The target is a DUF551 domain-containing protein from Gammaproteobacteria.

Target sequence: MNWIEIKEKYPEQWLLVEADKAHTTPSKRRHLDRISVLEQCSDGSSAFKSYREILNVFPDREYYYVHTS

Starting minibinder sequence: QSLYEVEFEGDGDQVLSALLKDENGNILYSIMAYREDGKDDEVPLQISDQDTLEILQVEEEKFTVKEVKELLLDENGNLDLEKVEKVVKKYQ

Modelled complex:
């Protein structure tokens, strides 16, 4: 999904996401081209615990916390 | 204006998650910093541009909890727009 679609489907919340496709901009930021939502998070602590568990399985994947407001 | 503040001190994993808004309530940046238990001097910092979903991760330095607070918060523990914008400009 792209960012616009994610904001429509999951409004007003923190999400743990995986960047399925991303590129580095000239300003050295990661632009996320295609995104999968892994978890809808009620707070950062529970999201962080889930994040640590996922990284133990897939340490090379690119994960971020984003807010959809 | 920040919506959240999470204390970094204490046992266990700690997270600061916040939304930085302008005076009209538009969200300019989302901010995430987290401290793993036992890693008080390796606190990754992520700042996301709300419009484009461009991620700035400040990974080139090893920040302590104290340094992250000094980079982002005023003396009352509130998120400071001028400080956040300095970080964004310094690390682009």
């Amino acid at each position: 999904m792209n960012w616009i679609e994610i904001k429509e489907k999951y409004p007003e919340q923190w999400l743990l996401v995986e960047a399925d496709k991303a590129h580095t901009t000239p300003s050295k930021r990661r632009h996320l081209d295609r995104i999968s939502v892994l978890e809808q998070c009620s707070d950062g602590s529970s999201a962080f615990k889930s994040y640590r568990e996922i990284l133990n399985v897939f340490p090379d994947r690119e994960y971020y916390y984003v807010h959809t407001s | 204006q920040s919506l959240y503040e999470v204390e970094f001190e204490g046992d266990g994993d700690q997270v600061l998650s916040a939304l930085l808004k302008d005076e009209n309530g538009n969200i300019l940046y989302s901010i995430m910093a987290y401290r793993e238990d036992g890693k008080d001097d390796e606190v990754p910092l992520q700042i996301s541009d709300q419009d484009t979903l461009e991620i700035l991760q400040v990974e080139e330095e090893k920040f302590t909890v104290k340094e992250v607070k000094e980079l982002l918060l005023d003396e009352n523990g509130n998120l400071d727009l001028e400080k956040v914008e300095k970080v964004v400009k310094k690390y682009q």

All structures and effects on binding described here came from computational prediction, not from measurement.

The first variant swapped P to L at position 44 and Q to L at position 50, and it ranked higher than the starting design. Position 44, on strand 4, made no lasting contact either way, while loop position 50 kept its backbone hydrogen bond to the target's W3. The gains appeared elsewhere, with binder Q14 meeting target F48 and binder Q57 meeting target K28, so the benefit may have been indirect. This variant became the parent sequence.

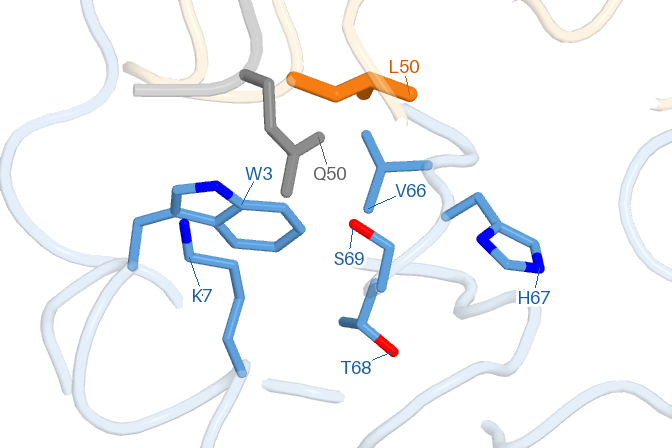
Q to L at position 50 near target W3, K7 and V66 to S69, with the old side chain gray, the new one orange and target residues blue. Here and below, any dashes link polar atoms that lie close in one sampled model; the description keeps to bonds found in a majority of the models.

Swapping D to E at position 49 and Y to F at position 91 was predicted to weaken binding. The longer acid on strand 4 formed a salt bridge with target R29, which D49 had only grazed. However, helix position 91 lost its faint contact with that arginine, and binder Q57 left target K28. Despite the new charge pair, neither swap was kept.

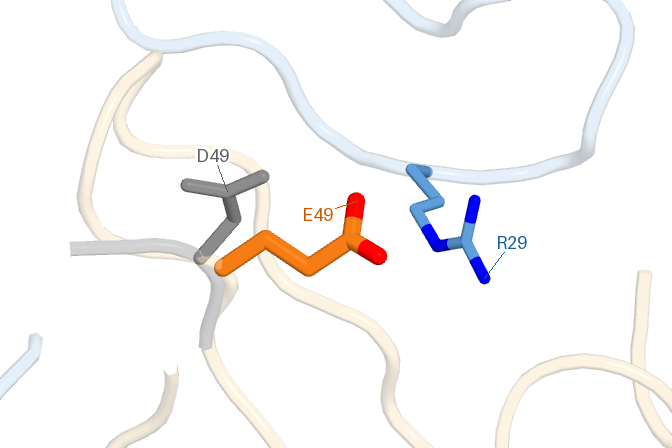
D to E at position 49, with target R29.

Four swaps came together next: L to E at position 19, Y to R at 34, R to H at 35 and L to V at 53. Predicted affinity fell sharply, and the model could not place the binder reliably. In the parent sequence, L19 on strand 2 lay against target W14 and H67, Y34 on strand 3 against F48, Y51 and R52, and L53 on strand 5 in a hydrophobic patch. Putting charges beside aromatic rings may have been costly, but no swap was isolated.

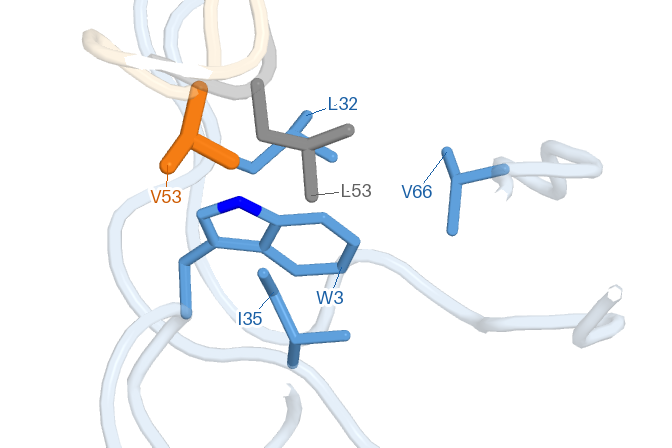
L to V at position 53, with target W3, L32, I35 and V66.

On its own, S to R at position 30 made the binder far less likely to bind, by the model. The serine on strand 3 had no persistent target contact, and the arginine variant had no dependable bound structure. The contacts did not explain this, though a long, charged side chain may have been hard to accommodate in this particular background.

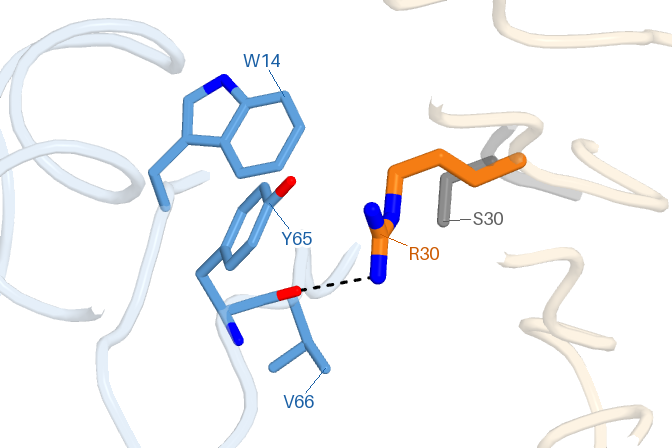
S to R at position 30, with target W14, Y65 and V66.

E to D at position 54, with I to L at position 55, ranked much lower and left the binding arrangement uncertain. Both sit on strand 5. E54 had formed a salt bridge with target R29 and touched H31, while I55 had paired its backbone with target R30 and rested on Y64. A shorter acid may reach less well, and leucine favors strands less than isoleucine does, so either could have mattered.

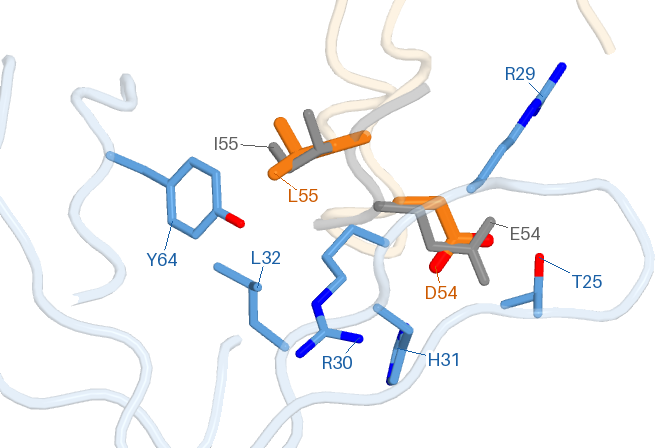
E to D at position 54 and I to L at 55, with target T25, R29 to L32 and Y64.

With Q to W at position 57, predicted affinity decreased greatly. The loop glutamine had shared a backbone hydrogen bond with target K28 and lain along K28 to R30. The binder shifted, placing the tryptophan against target Y51 and Y65, while binder Q14 and Y34 lost their contacts with F48 and Y51, respectively. The large ring apparently found aromatic partners at the expense of the existing fit.

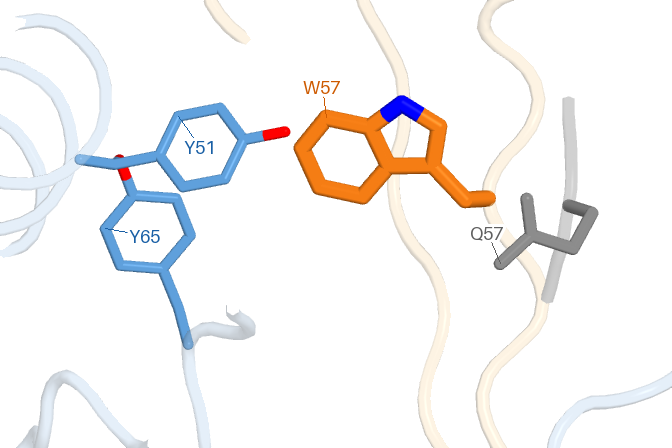
Q to W at position 57, with target Y51 and Y65 and the old binder overlaid on the new pose.

R to I at position 35, alongside L to G at position 53, was superior by the score. Loop position 35 kept its backbone hydrogen bond to target R52. Glycine gave up most of leucine's packing against target W3, L32, I35 and V66, and its backbone bond to L32. Elsewhere, binder M32 reached target G44, L50 reached H67, and D51 gained a backbone hydrogen bond with W3. Removing bulk may have let the binder settle differently. Both swaps were carried forward.

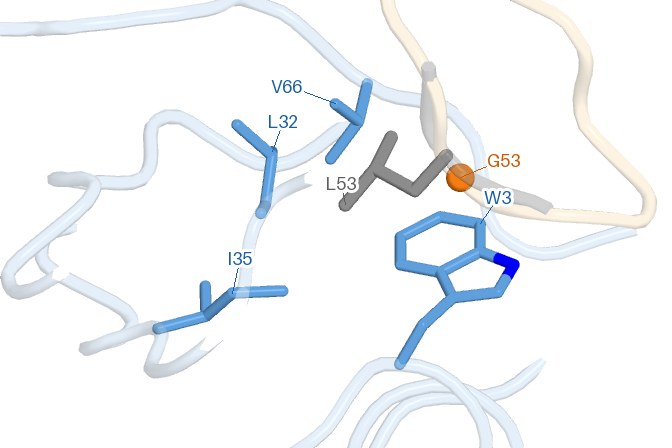
L to G at position 53, with target W3, L32, I35 and V66.

Swapping D to E at position 37 and D to Q at position 51 left the ranking essentially unchanged. In these loops, E37 gained a salt bridge with target R52, while Q51 lost the backbone hydrogen bonds that D51 had made with W3 and K7. Gain and loss may have cancelled, and the parent sequence stayed.

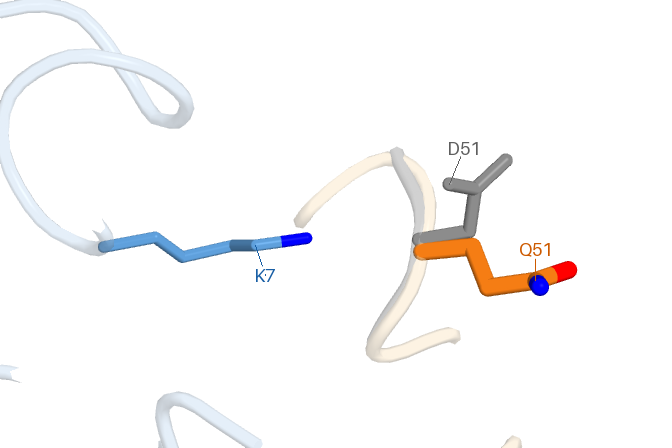
D to Q at position 51, with target K7.

E to Q at position 7, paired with D to E at position 49, scored about level with the parent sequence. Glutamine on strand 1 preserved the hydrogen bond to target W14, which needs no charge. D49 already bridged to target R29 in this background, and glutamate simply did the same. Neither swap was adopted.

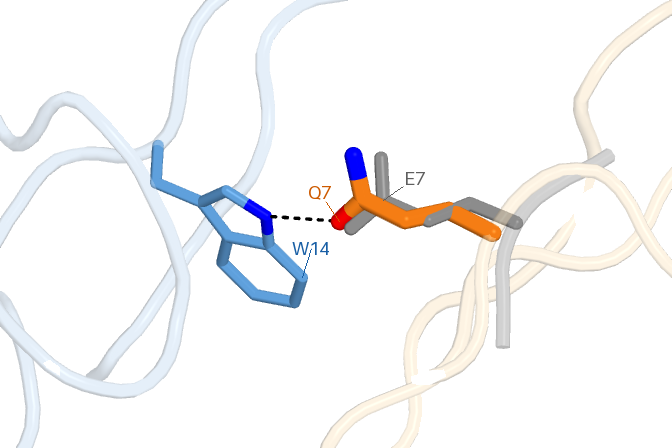
E to Q at position 7, with target W14.

L to E at position 19 and E to Y at position 54 together were predicted to weaken binding severely, with no convincing complex emerging. The first put a charge where leucine had met target W14 and H67. The second removed the acid that paired with target R29 and hydrogen-bonded to H31. Either was a plausible cause.

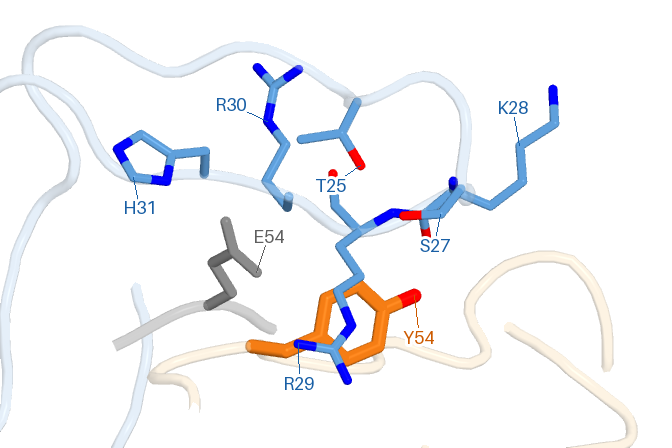
E to Y at position 54, overlaid on the parent's pose, with target T25 and S27 to H31.

Another variant combined S to D at position 30, E to S at 36, Q to N at 46 and E to Q at 54. It was far inferior by the score and could not be docked with confidence. Binder S30 had touched target W14, whereas E36 had only brushed R52. Shortening Q46 on strand 4 risked its hydrogen bond to the backbone of target Y65, and Q54 lacked the charge for a salt bridge with R29. Their separate effects remained unknown.

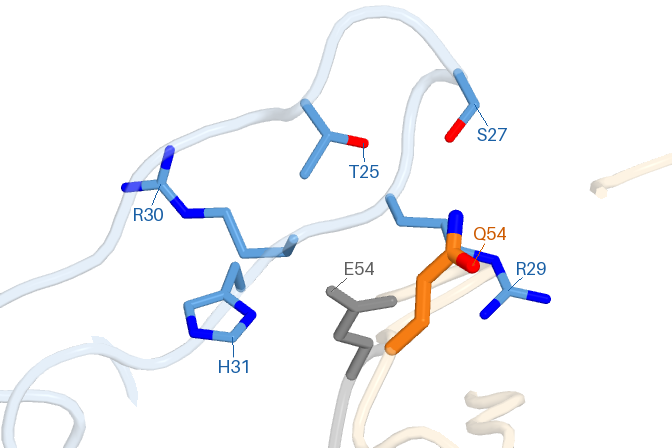
E to Q at position 54, overlaid on the parent's pose, with target T25, S27 and R29 to H31.

The combination of S to T at position 17, Y to F at 34, Q to T at 46 and E to P at 54 ranked far lower, without a trustworthy bound structure. Binder S17 had met target W14, and Y34 had met F48 and Y51. Likelier suspects were threonine's short reach toward the Y65 backbone, and proline, which removed the acid at 54 and tends to distort strands.

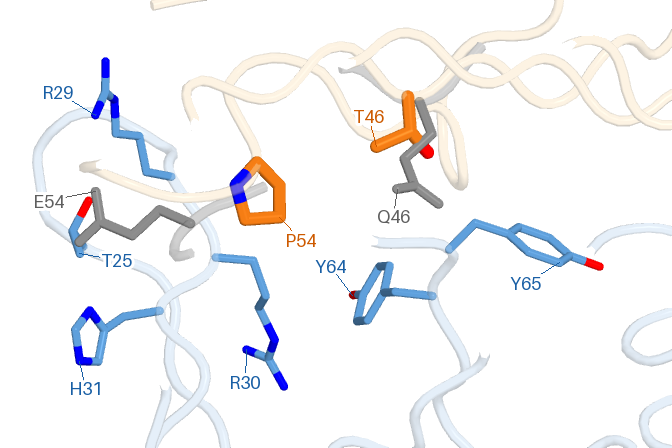
E to P at position 54 and Q to T at 46, overlaid on the parent's pose, with target T25, R29 to H31, Y64 and Y65.

Predicted affinity increased with V to N at position 15, S to R at 30, Y to F at 34 and I to A at 35. F34 lay against target G44, F48 and Y65, a largely nonpolar surface suited to a plain ring. Binder R30 touched target W14 and H67, so the arginine that had ranked poorly alone was tolerated in this changed setting. N15 gave up valine's contact with F48, and A35 lost the backbone bond to R52. Meanwhile, binder L44 reached target F48, and E36 formed a salt bridge with R52. All four swaps entered the parent sequence, with the credit undivided.

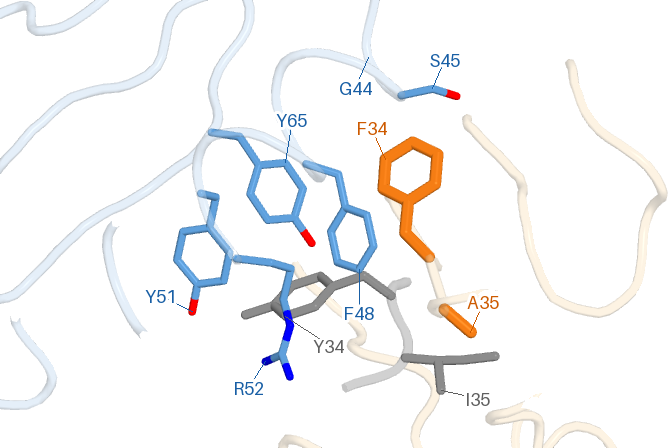
Y to F at position 34 and I to A at 35, with target G44, S45, F48, Y51, R52 and Y65.

Swapping L to F at position 19, Q to Y at 46, L to Y at 50 and I to L at 55 made binding much less likely, by the model, which found no reliable placement. L19 had only skimmed target S69, but Q46, L50 and I55 had hydrogen-bonded with target Y65, W3 and R30, respectively. Three added rings may have crowded these close approaches, and the swap at 55 may also have contributed.

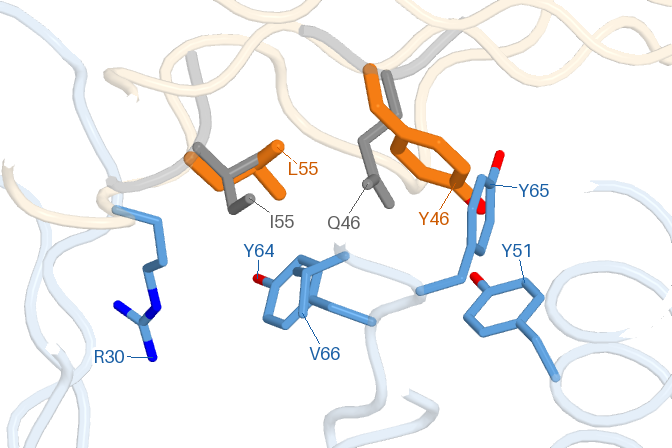
Q to Y at position 46 and I to L at 55, overlaid on the parent's pose, with target R30, Y51 and Y64 to V66.

The single swap of G to E at position 10 was predicted to strengthen binding. Neither residue held a contact with the target, but binder D11 and N15 gained hydrogen bonds to target S45, and L19 settled against S69, while Q57 left R29. Replacing a flexible glycine may have steadied strand 1 and its neighbors. The swap was kept.

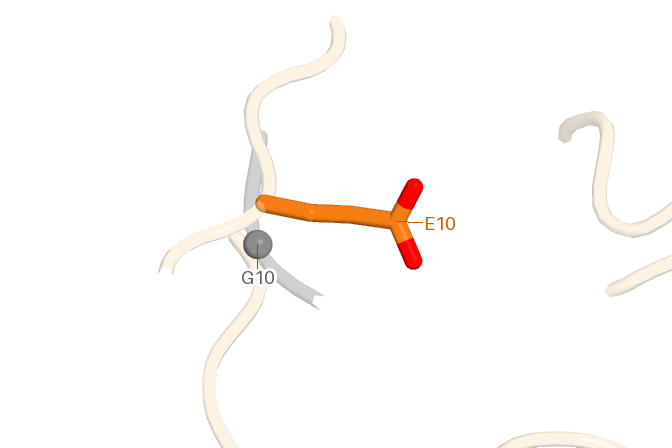
G to E at position 10, with no target residue near enough to draw.

F to P at position 34, D to S at 49, E to S at 54 and Q to R at 57 gave a steep drop in predicted affinity and no well-defined complex. Proline removed the ring resting on target G44, S45, F48 and Y65, and the serines removed both salt bridges to R29. Q57 had no lasting contact to lose. The parent sequence was retained.

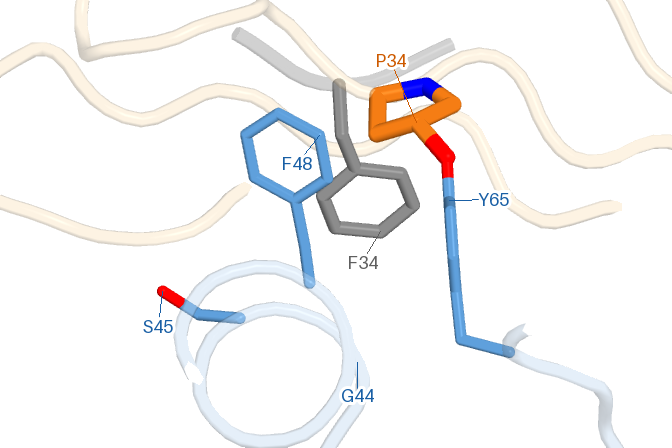
F to P at position 34, with target G44, S45, F48 and Y65.

The best design overall was the variant that introduced E10, which ranked far above the start and had a confidently predicted interface.

Its sequence: QSLYEVEFEEDGDQNLSALLKDENGNILYRIMAFAEDGKDDEVLLQISDLDTGEILQVEEEKFTVKEVKELLLDENGNLDLEKVEKVVKKYQ

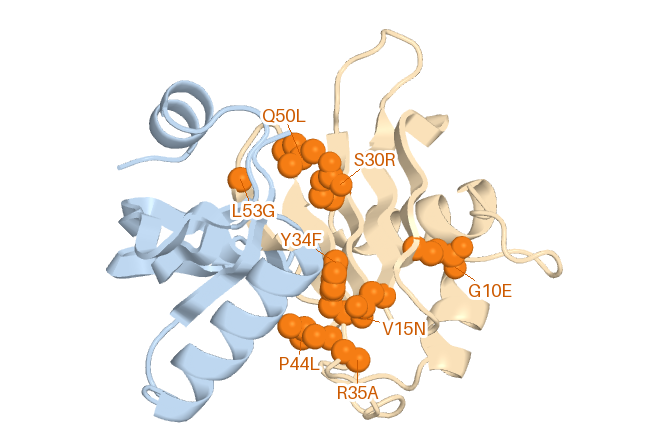
The final complex, with the target pale blue, the binder pale orange and side chains that differ from the start as orange spheres.

For this target, the predictions favor nonpolar side chains at binder positions 32, 34 and 44, here M, F and L, covering the target's W14, F48, Y51 and Y65. They favor acids at 49 and 54 facing target R29, and at 36 facing R52. Binder I55 pairs its backbone with target R30, Q46 bonds to the Y65 backbone, and the loop at 50 and 51 makes backbone bonds with W3 and K7. Polar residues at 11 and 15 suit target S45, while glycine at 53 and arginine at 30 ranked well in combination with other swaps.

The predictions argue against tryptophan at 57, against arginine at 30 without regard to its surroundings, and, less directly, against proline in the contacting strands. Every variant that replaced L19, Q46, E54 or I55 ranked far lower. Those swaps never came alone, but the modelled results favor leaving all four residues in place.